The target was nucleoside 2-deoxyribosyltransferase from Desulfovibrio.

Target sequence: MKIYIAASYKHLHAVRLFQQSLEGDLPGVEILDWTKLATPPADLTPAQRREWMDTDLSGEVFRFCEEACGRADLVVYFGQSGQDAGVEIGLARAAGVPVLGVLGPLEAPGLMLHGSVSLWVRDILEAWACIATLVCCIWREDPRPDFCASCVGEKICNMAPAAPGLEI

Starting nanobody (VHH), numbered sequentially rather than by an antibody scheme: QVQLQESGGGLVQPGGSLRLSCTASESILGIVEMGWYRQISGKERELVARIIITGGATDYSDSVKGRFTITRDNTKNTVYLQMNSLKRGDTAVYYCNAYRPKRKRFEDIWGQGTQVTVSS

In silico complex, binder last:
């Protein structure tokens, strides 16, 4: 099961701990890990940040994240995040990749973000529990039988495409 | 390590009711499934009822459908089995089970068992 975490850099430590927990306890989980990739230096001026966005290095980061949103079996959104996470959720949705959204404490998602998320959960522990259920019941070679048509499996694995004719 | 503490077993007349409880030593949000199994003397342990902790989907053996109800209370880390219309054939040791991932393996965790005896 390939998992990509769509989140802003403000969530970096939470993303790393969550990814470590998934890989440590869940069999057959592969993390498409953007947290290992290059970041712009923290002390750049606005002009220097724009210049960094045009480098070969930043281009490699962009292509990894773009491809990961389409290659993942599940994208997990950590709320609240910024514009880039919204683009990533849109790319995942267009590729037919299900999105599990962790609602931020005071987050009020707009229509497009709300509609692009397959299942909303209240916190990271619930997201972890959903993923554990999916691995247990759907994404392992010898799943615990027949019970795995749970409401989690239906909302994540059986979701219809957002528009007719989208390719997965 | 998660430990399961069962309670609520005992002696009851046919047609009576009992409520079993199973309390986990940790939050059940890290547990995929909890359930009740029973071992009738001289037989293998069999499923009675189970619940997916995330979402609350339930499953029952045919022999208990309509008579037994499994529920959960995540705030108390507890799963309940309400047993109504008890029959002599329900006499068994009832075991709580939790099923979870740990260190890239799915493991079953078992309680000690509680005796349910249906006798006049």
């Amino acid at each position: 099961m390939k998992i990509y975490i769509a989140a802003s850099y403000k969530h970096l430590h939470a993303v790393r701990l969550f990814q470590q927990s998934l890989e440590g306890d869940l069999p057959g989980v592969e993390i498409l890990d953007w947290t290992k990739l290059a970041t712009p230096p923290a002390d750049l001026t606005p002009a220097q940040r724009r210049e960094w966005m045009d480098t070969d290095l930043s281009g490699e980061v962009f292509r990894f994240c773009e491809e990961a949103c389409g290659r993942a079996d599940l994208v997990v959104y950590f709320g609240q995040s910024g514009q880039d996470a919204g683009v990533e959720i849109g790319l995942a949705r267009a590729a037919g990749v299900p999105v599990l959204g962790v609602l931020g404490p005071l987050e009020a998602p707009g229509l497009m973000l709300h509609g692009s998320v397959s299942l909303w959960v209240r916190d990271i522990l619930e997201a972890w529990a959903c993923i554990a259920t999916l691995v247990c019941c759907i994404w392992r070679e010898d799943p615990r039988p027949d019970f795995c048509a749970s409401c989690v499996g239906e909302k994540i694995c059986n979701m219809a495409p957002a528009a007719p004719g989208l390719e997965i | 390590q998660v430990q399961l503490q069962e309670s609520g077993g005992g002696l009851v007349q046919p047609g009576g009711s009992l409520r079993l409880s199973c309390t986990a030593s940790e939050s059940i949000l890290g547990i995929v499934e909890m359930g009740w199994y029973r071992q009738i003397s001289g037989k293998e342990r069999e499923l009675v009822a189970r619940i997916i902790i995330t979402g609350g989907a339930t499953d029952y053996s045919d022999s208990v459908k309509g008579r037994f109800t499994i529920t959960r209370d995540n705030t108390k880390n507890t799963v309940y089995l309400q047993m109504n219309s008890l029959k002599r054939g329900d006499t068994a040791v009832y075991y709580c089970n939790a099923y979870r991932p740990k260190r890239k393996r799915f493991e079953d965790i078992w309680g000690q068992g509680t005796q349910v005896t249906v006798s006049s």

All structures and binding effects described here were predicted by computer, not measured.

The first trial made two mutations in the nanobody's CDR2, T54V and G55T. T54 had packed against target C130, while G55 had only grazed target C151. Predicted binding improved relative to the starting design. V54 kept the contact with target C130 and added one with A129, and T55 lay lightly against target V152. Valine resembles threonine in shape but has a methyl group in place of the hydroxyl, which plausibly suited this nonpolar stretch of helix, although neither mutation was tested alone. The double mutant became the parent sequence, the design against which later trials were compared until it was replaced.

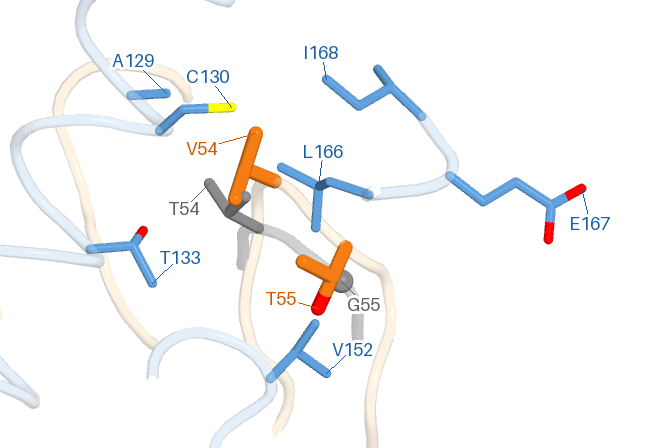
T54V and G55T near target A129, C130 and V152, with old side chains in gray, new ones in orange and target residues in blue. Each close-up shows one of several predicted models, with close polar atoms joined by dashes; some don't hold up in repeat predictions, and the text doesn't count them.

The second trial combined R50Y in CDR2 with R103L in CDR3. R50 had packed on target F147 but also sat close to the like charge of target R144. R103 had hydrogen-bonded through its backbone to target D25. Given these mutations, the variant was expected to bind about as well as the parent sequence, which was retained. Y50 packed against target R144 instead of F147, and L103 preserved the backbone bond. Elsewhere, binder E33 gained a salt bridge to target R140, but binder Y99 lost its hydrogen bond to that arginine and binder D108 lost its salt bridge to target R144. Any relief from repulsion may have been offset by this reshuffling.

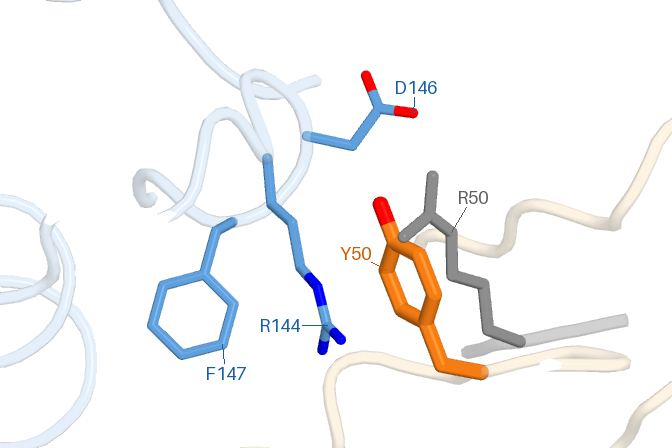
R50Y beside target R144, D146 and F147.

The third trial introduced V32L in CDR1 and K104R in CDR3. V32 had nestled against A132, T133 and C136 on a target helix. K104 had packed on target P27 and made a backbone-to-backbone hydrogen bond with target D25. If both mutations were made, binding would probably be severely compromised, so the parent sequence stood. The variant could not be placed reliably on the target, leaving no new contacts to examine. Both mutations looked conservative, but leucine reaches farther than valine and may have crowded a closely fitting site.

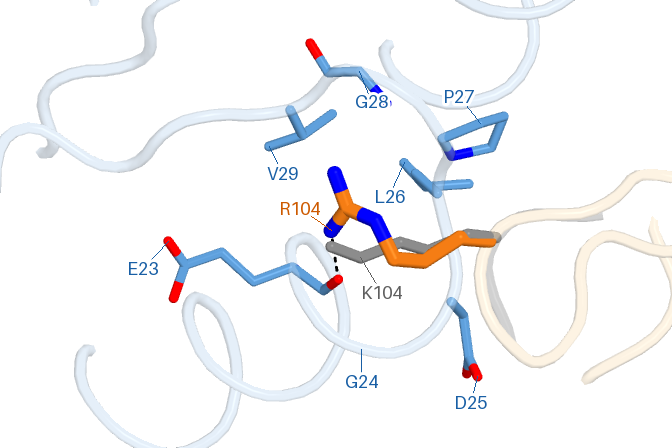
K104R beside target residues E23 to V29.

The fourth trial made G30A in CDR1, together with Y99V, R103S and D108E in CDR3. G30 had brushed target W128. Y99 had packed on target C136, R140 and R144 and hydrogen-bonded to R140. R103 had made its backbone bond to target D25, and D108 a salt bridge to target R144. Applied to this binder, the set was predicted to be roughly neutral, and it was not kept. A30, V99 and S103 made only glancing contacts, and E108 had no stable partner. However, binder E33 formed a salt bridge with target R140, and binder F106 packed on target W139. These gains may have compensated for the losses.

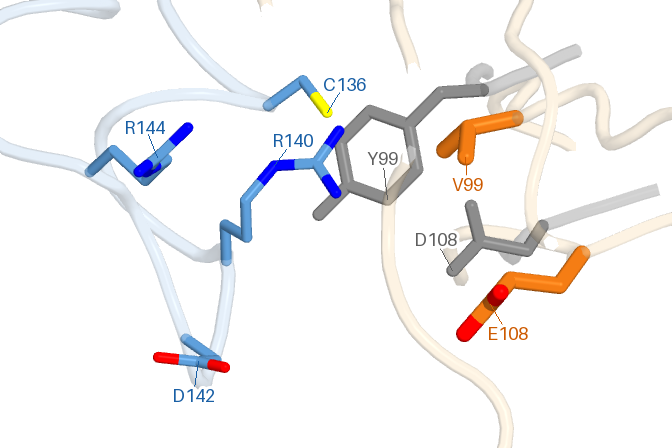
Y99V and D108E near target C136, R140, D142 and R144.

The fifth trial paired L29D in CDR1 with R50K. L29 had packed on target L125 and A129, and R50 lay against target F147, near R144. In the prediction, the change seemed to hurt binding, and the parent sequence was kept. D29 made only slight contact with the leucine's former partners, whereas K50 still packed on target F147. The likelier cause was therefore the aspartate, since a short, charged side chain is costly to strip of water and covers a hydrophobic patch poorly.

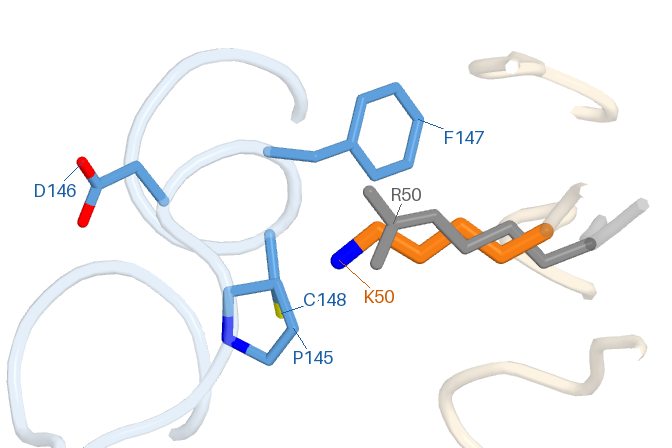
R50K beside target P145, D146, F147 and C148.

The sixth trial tested Y99R and R103M. Y99 had spanned target C136, R140 and R144, and R103 had held target D25 through its backbone. Versus the parent sequence, this variant was probably the weaker binder, and it was dropped. M103 retained the backbone bond, but R99 lost the tyrosine's contacts and sat near target R144. Binder R50 also came close to target R140. Bringing positive charges toward a pair of target arginines was the likely penalty.

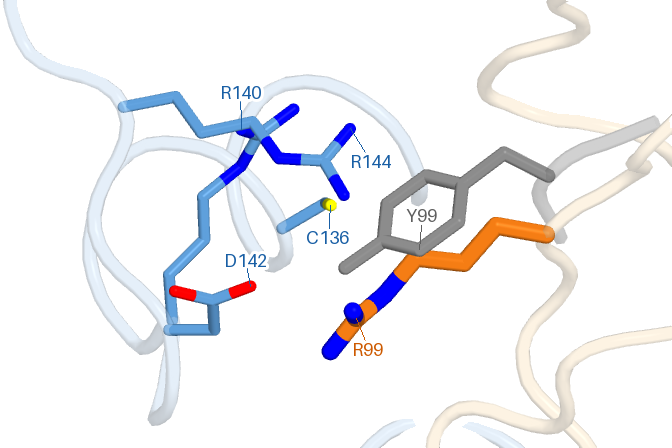
Y99R near target C136, R140, D142 and R144.

The seventh trial combined I52Y and A57I in CDR2 with N97Y and P101L in CDR3. I52 had packed on target F147, and P101 on target L26 and W128. A57 and N97 had made only marginal contact with target V152 and R144, respectively. Predicted binding was greatly weakened relative to the parent sequence, which remained in place. No dependable model of the complex emerged. Every mutation added bulk, and removing the proline also freed the CDR3 backbone, so crowding or a change in loop shape could have been responsible.

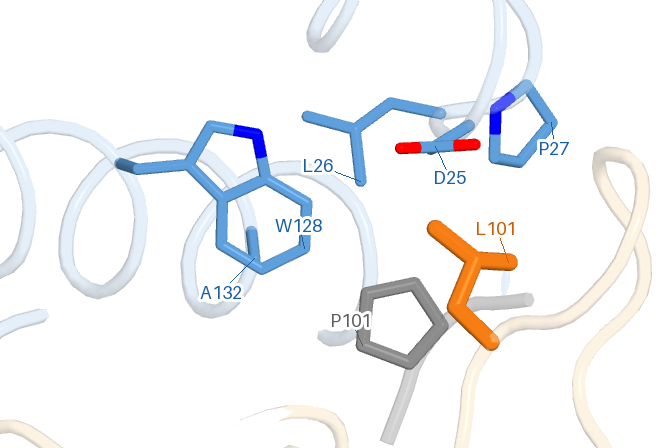
P101L near target L26, P27, W128 and A132.

The eighth trial made V32N, I52L, Y99Q and D108K. V32 had rested on target A132, T133 and C136, and I52 on target F147. Y99 had contacted target C136 and both arginines, and D108 had paired with target R144. Given these mutations, the variant was expected to fall far short of the parent sequence, and it was discarded. Its position on the target was again uncertain. Polar amides had replaced side chains that supplied packing, and an acid facing an arginine had become a base. Each was a plausible liability, but their effects could not be separated.

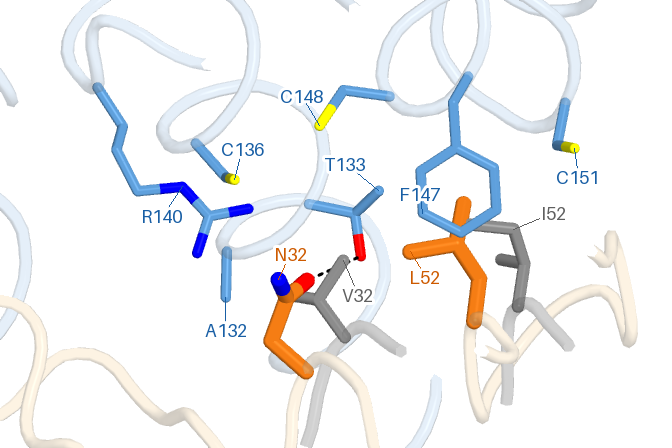
V32N and I52L near target A132, T133, C136 and F147.

The ninth trial changed neighboring CDR3 residues with R103N and K104G. Both old residues had bonded through their backbones to target D25, and K104 had also packed on target P27. If these mutations were made, binding would probably be improved. N103 kept its backbone bond, while G104 gave up the packing but formed backbone-to-backbone hydrogen bonds with both G24 and D25 of the target. The loop appeared to grip this helix end through its main chain, so long basic side chains were dispensable. This variant became the parent sequence.

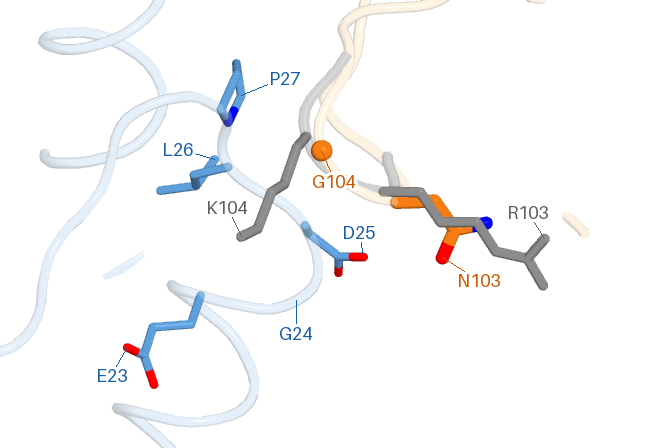
R103N and K104G beside target residues E23 to P27.

The tenth trial introduced M34V in CDR1 and A57V in CDR2. M34 had made no persistent contact with the target, and A57 had packed on target C151. Applied to the new parent sequence, the pair was predicted to be about neutral for binding, and it was not adopted. V34 likewise had no steady partner, while V57 reached target F147 as well as C151. Binder Y99 gained packing on target D142 but lost its hydrogen bond to target R140, and binder F106 lost its packing on that arginine. The gains and losses apparently balanced.

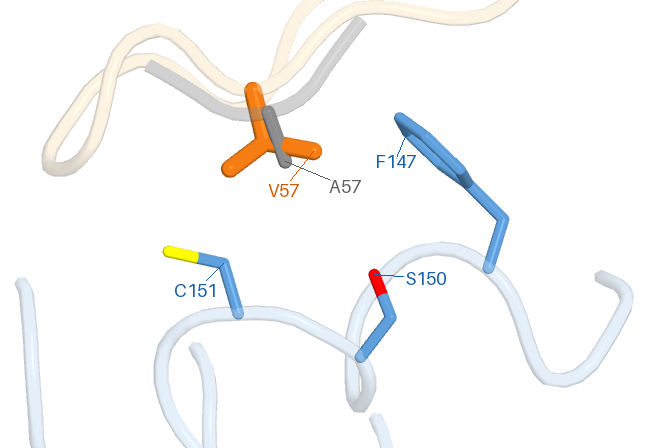
A57V beside target F147, S150 and C151.

The eleventh trial made Y99G and R105S in CDR3. Y99 had packed on target C136 and R144 and hydrogen-bonded to R140, whereas R105 had only skimmed target D25 and P27. The change seemed to hurt predicted binding badly, and the parent sequence was retained. G99 made no lasting contact, S105 grazed target D25, and the nanobody shifted on the target. Binder L29 lost its packing on target A129, framework Y37 lost a hydrogen bond to target R144, and binder R50 approached target R140. Valine had been tolerated at position 99 in the fourth trial, so the tyrosine itself was not indispensable. Removing the side chain altogether may have left a gap or made the loop too flexible.

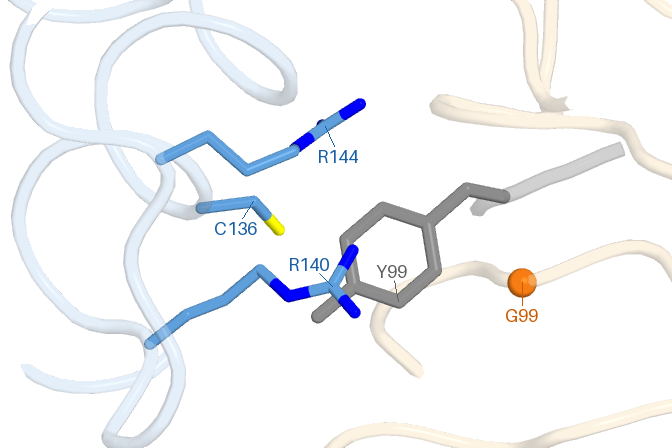
Y99G near target C136, R140 and R144.

The twelfth trial paired R50K with P101Y. R50 had lain against target F147, near R144, and P101 had packed on target L26 and W128. Versus the parent sequence, the variant was probably a much weaker binder, and it was set aside. It had no reliable bound arrangement. K50 had been compatible with a defined complex in the fifth trial, whereas both replacements of P101 had coincided with the loss of one. This suggested that the site favored a compact, rigid residue.

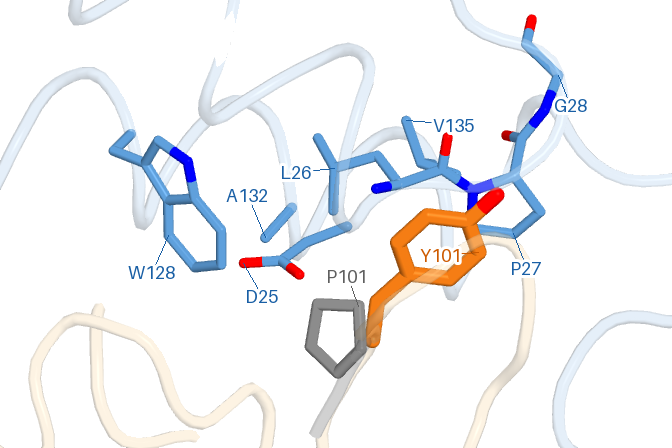
P101Y overlaid on the parent's pose, near target L26, P27, W128 and A132.

The thirteenth trial combined G30L, M34V, T55G and K102R. G30 had grazed target W128, M34 had no steady contact, T55 had by now packed on target I156, and K102 had brushed target D25. Predicted binding was improved relative to the parent sequence, and all four mutations were carried forward. L30 packed on target W128, and the restored G55 formed a backbone-to-backbone hydrogen bond with target E167. V34 and R102 added no contacts. Binder V54 exchanged target T133 for V152, and binder Y37 lost its bond to target R144. Covering the tryptophan and gaining the backbone bond were the most plausible benefits, though neither was isolated.

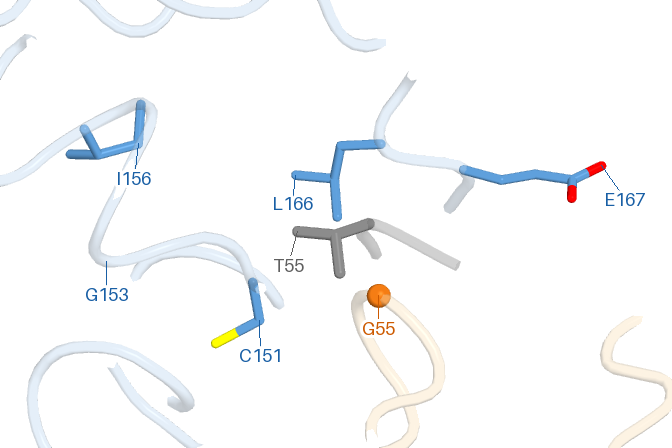
T55G near target C151, I156, L166 and E167.

The fourteenth trial tested R102S and G104R. R102 had touched target D25 only lightly, and G104 had bonded to the backbones of target G24 and D25. Given these mutations, the variant was expected roughly to equal the parent sequence, which was kept. S102 remained peripheral. R104 preserved the backbone bonds, added a hydrogen bond to the backbone of target E23 and packed on target L26, but binder N103 lost its bond to target D25. Glycine was thus not required at position 104. The tolerance of arginine here also pointed to V32L as the likelier problem in the third trial, although the background differed.

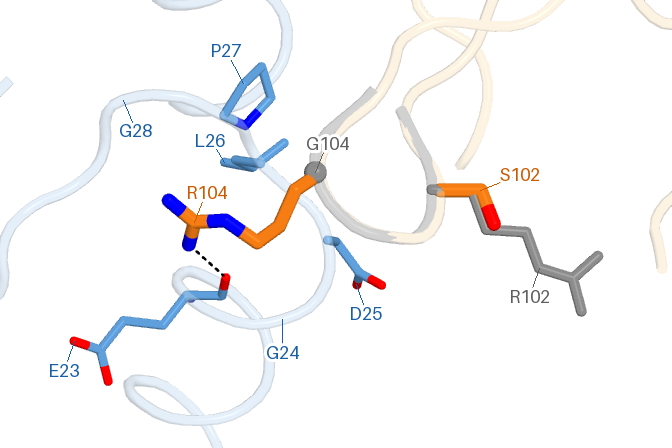
G104R and R102S beside target residues E23 to G28.

The fifteenth trial made L30M and F106V. L30 had packed on target W128, and F106 on target P27, V135 and C136. If these mutations were made, binding would probably be compromised, and they were not kept. M30 still packed on the tryptophan, but V106 only grazed target P27 and C136. Binder Y99 lost its packing on target C136, binder P101 traded target W128 for C136, and binder G55 lost its bond to target E167. Valine was probably too small to fill the phenylalanine's site, allowing neighboring contacts to slip.

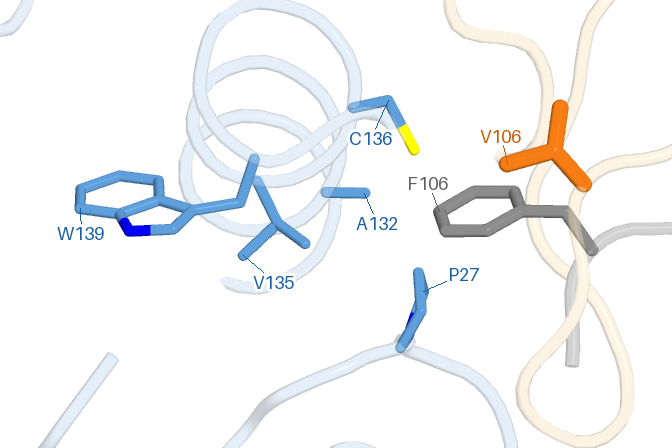
F106V near target P27, V135, C136 and W139.

The best design overall came from the thirteenth trial. It carried G30L, M34V, T54V, K102R, R103N and K104G, with position 55 returned to glycine. Its interface was modeled with confidence, and it was predicted to bind far better than the starting nanobody.

Final sequence: QVQLQESGGGLVQPGGSLRLSCTASESILLIVEVGWYRQISGKERELVARIIIVGGATDYSDSVKGRFTITRDNTKNTVYLQMNSLKRGDTAVYYCNAYRPRNGRFEDIWGQGTQVTVSS

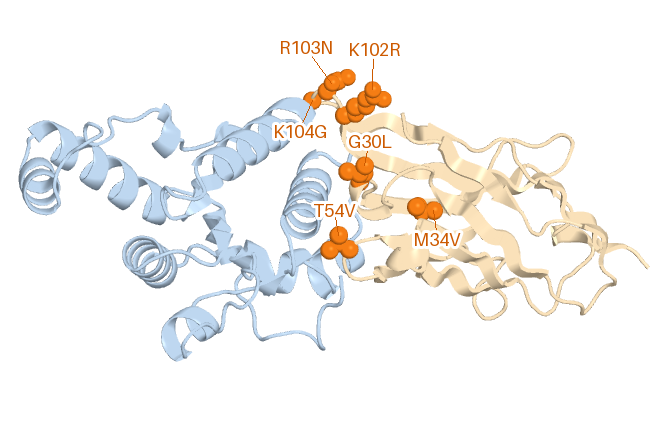
The final complex, with the target in pale blue, the binder in pale orange and side chains that differ from the start as orange spheres.

For this target, the predictions favored nonpolar side chains fitted along the helix from L125 to C136. On the binder, these were leucines at 29 and 30 for target L125, A129 and W128, and compact valines at 32 and 54 for the neighboring helical surface. Binder P101 lay against target L26 and W128, a large aromatic residue at 106 covered target P27, V135 and C136, and binder I52 packed on target F147.

The favored polar contacts relied largely on the backbone. Binder positions 103 and 104 engaged target G24 and D25 and accepted varied side chains, while binder G55 and framework R72 bonded to the main chain of target E167. Near the target's arginines, the predictions favored an uncharged packing residue at binder position 99 and retained the salt bridge from binder E33 to target R144. With the caution that mutations were always tested in groups, they argued against a charge at 29, arginine or glycine at 99, a larger or polar residue at 32, replacement of P101 and a small side chain at 106.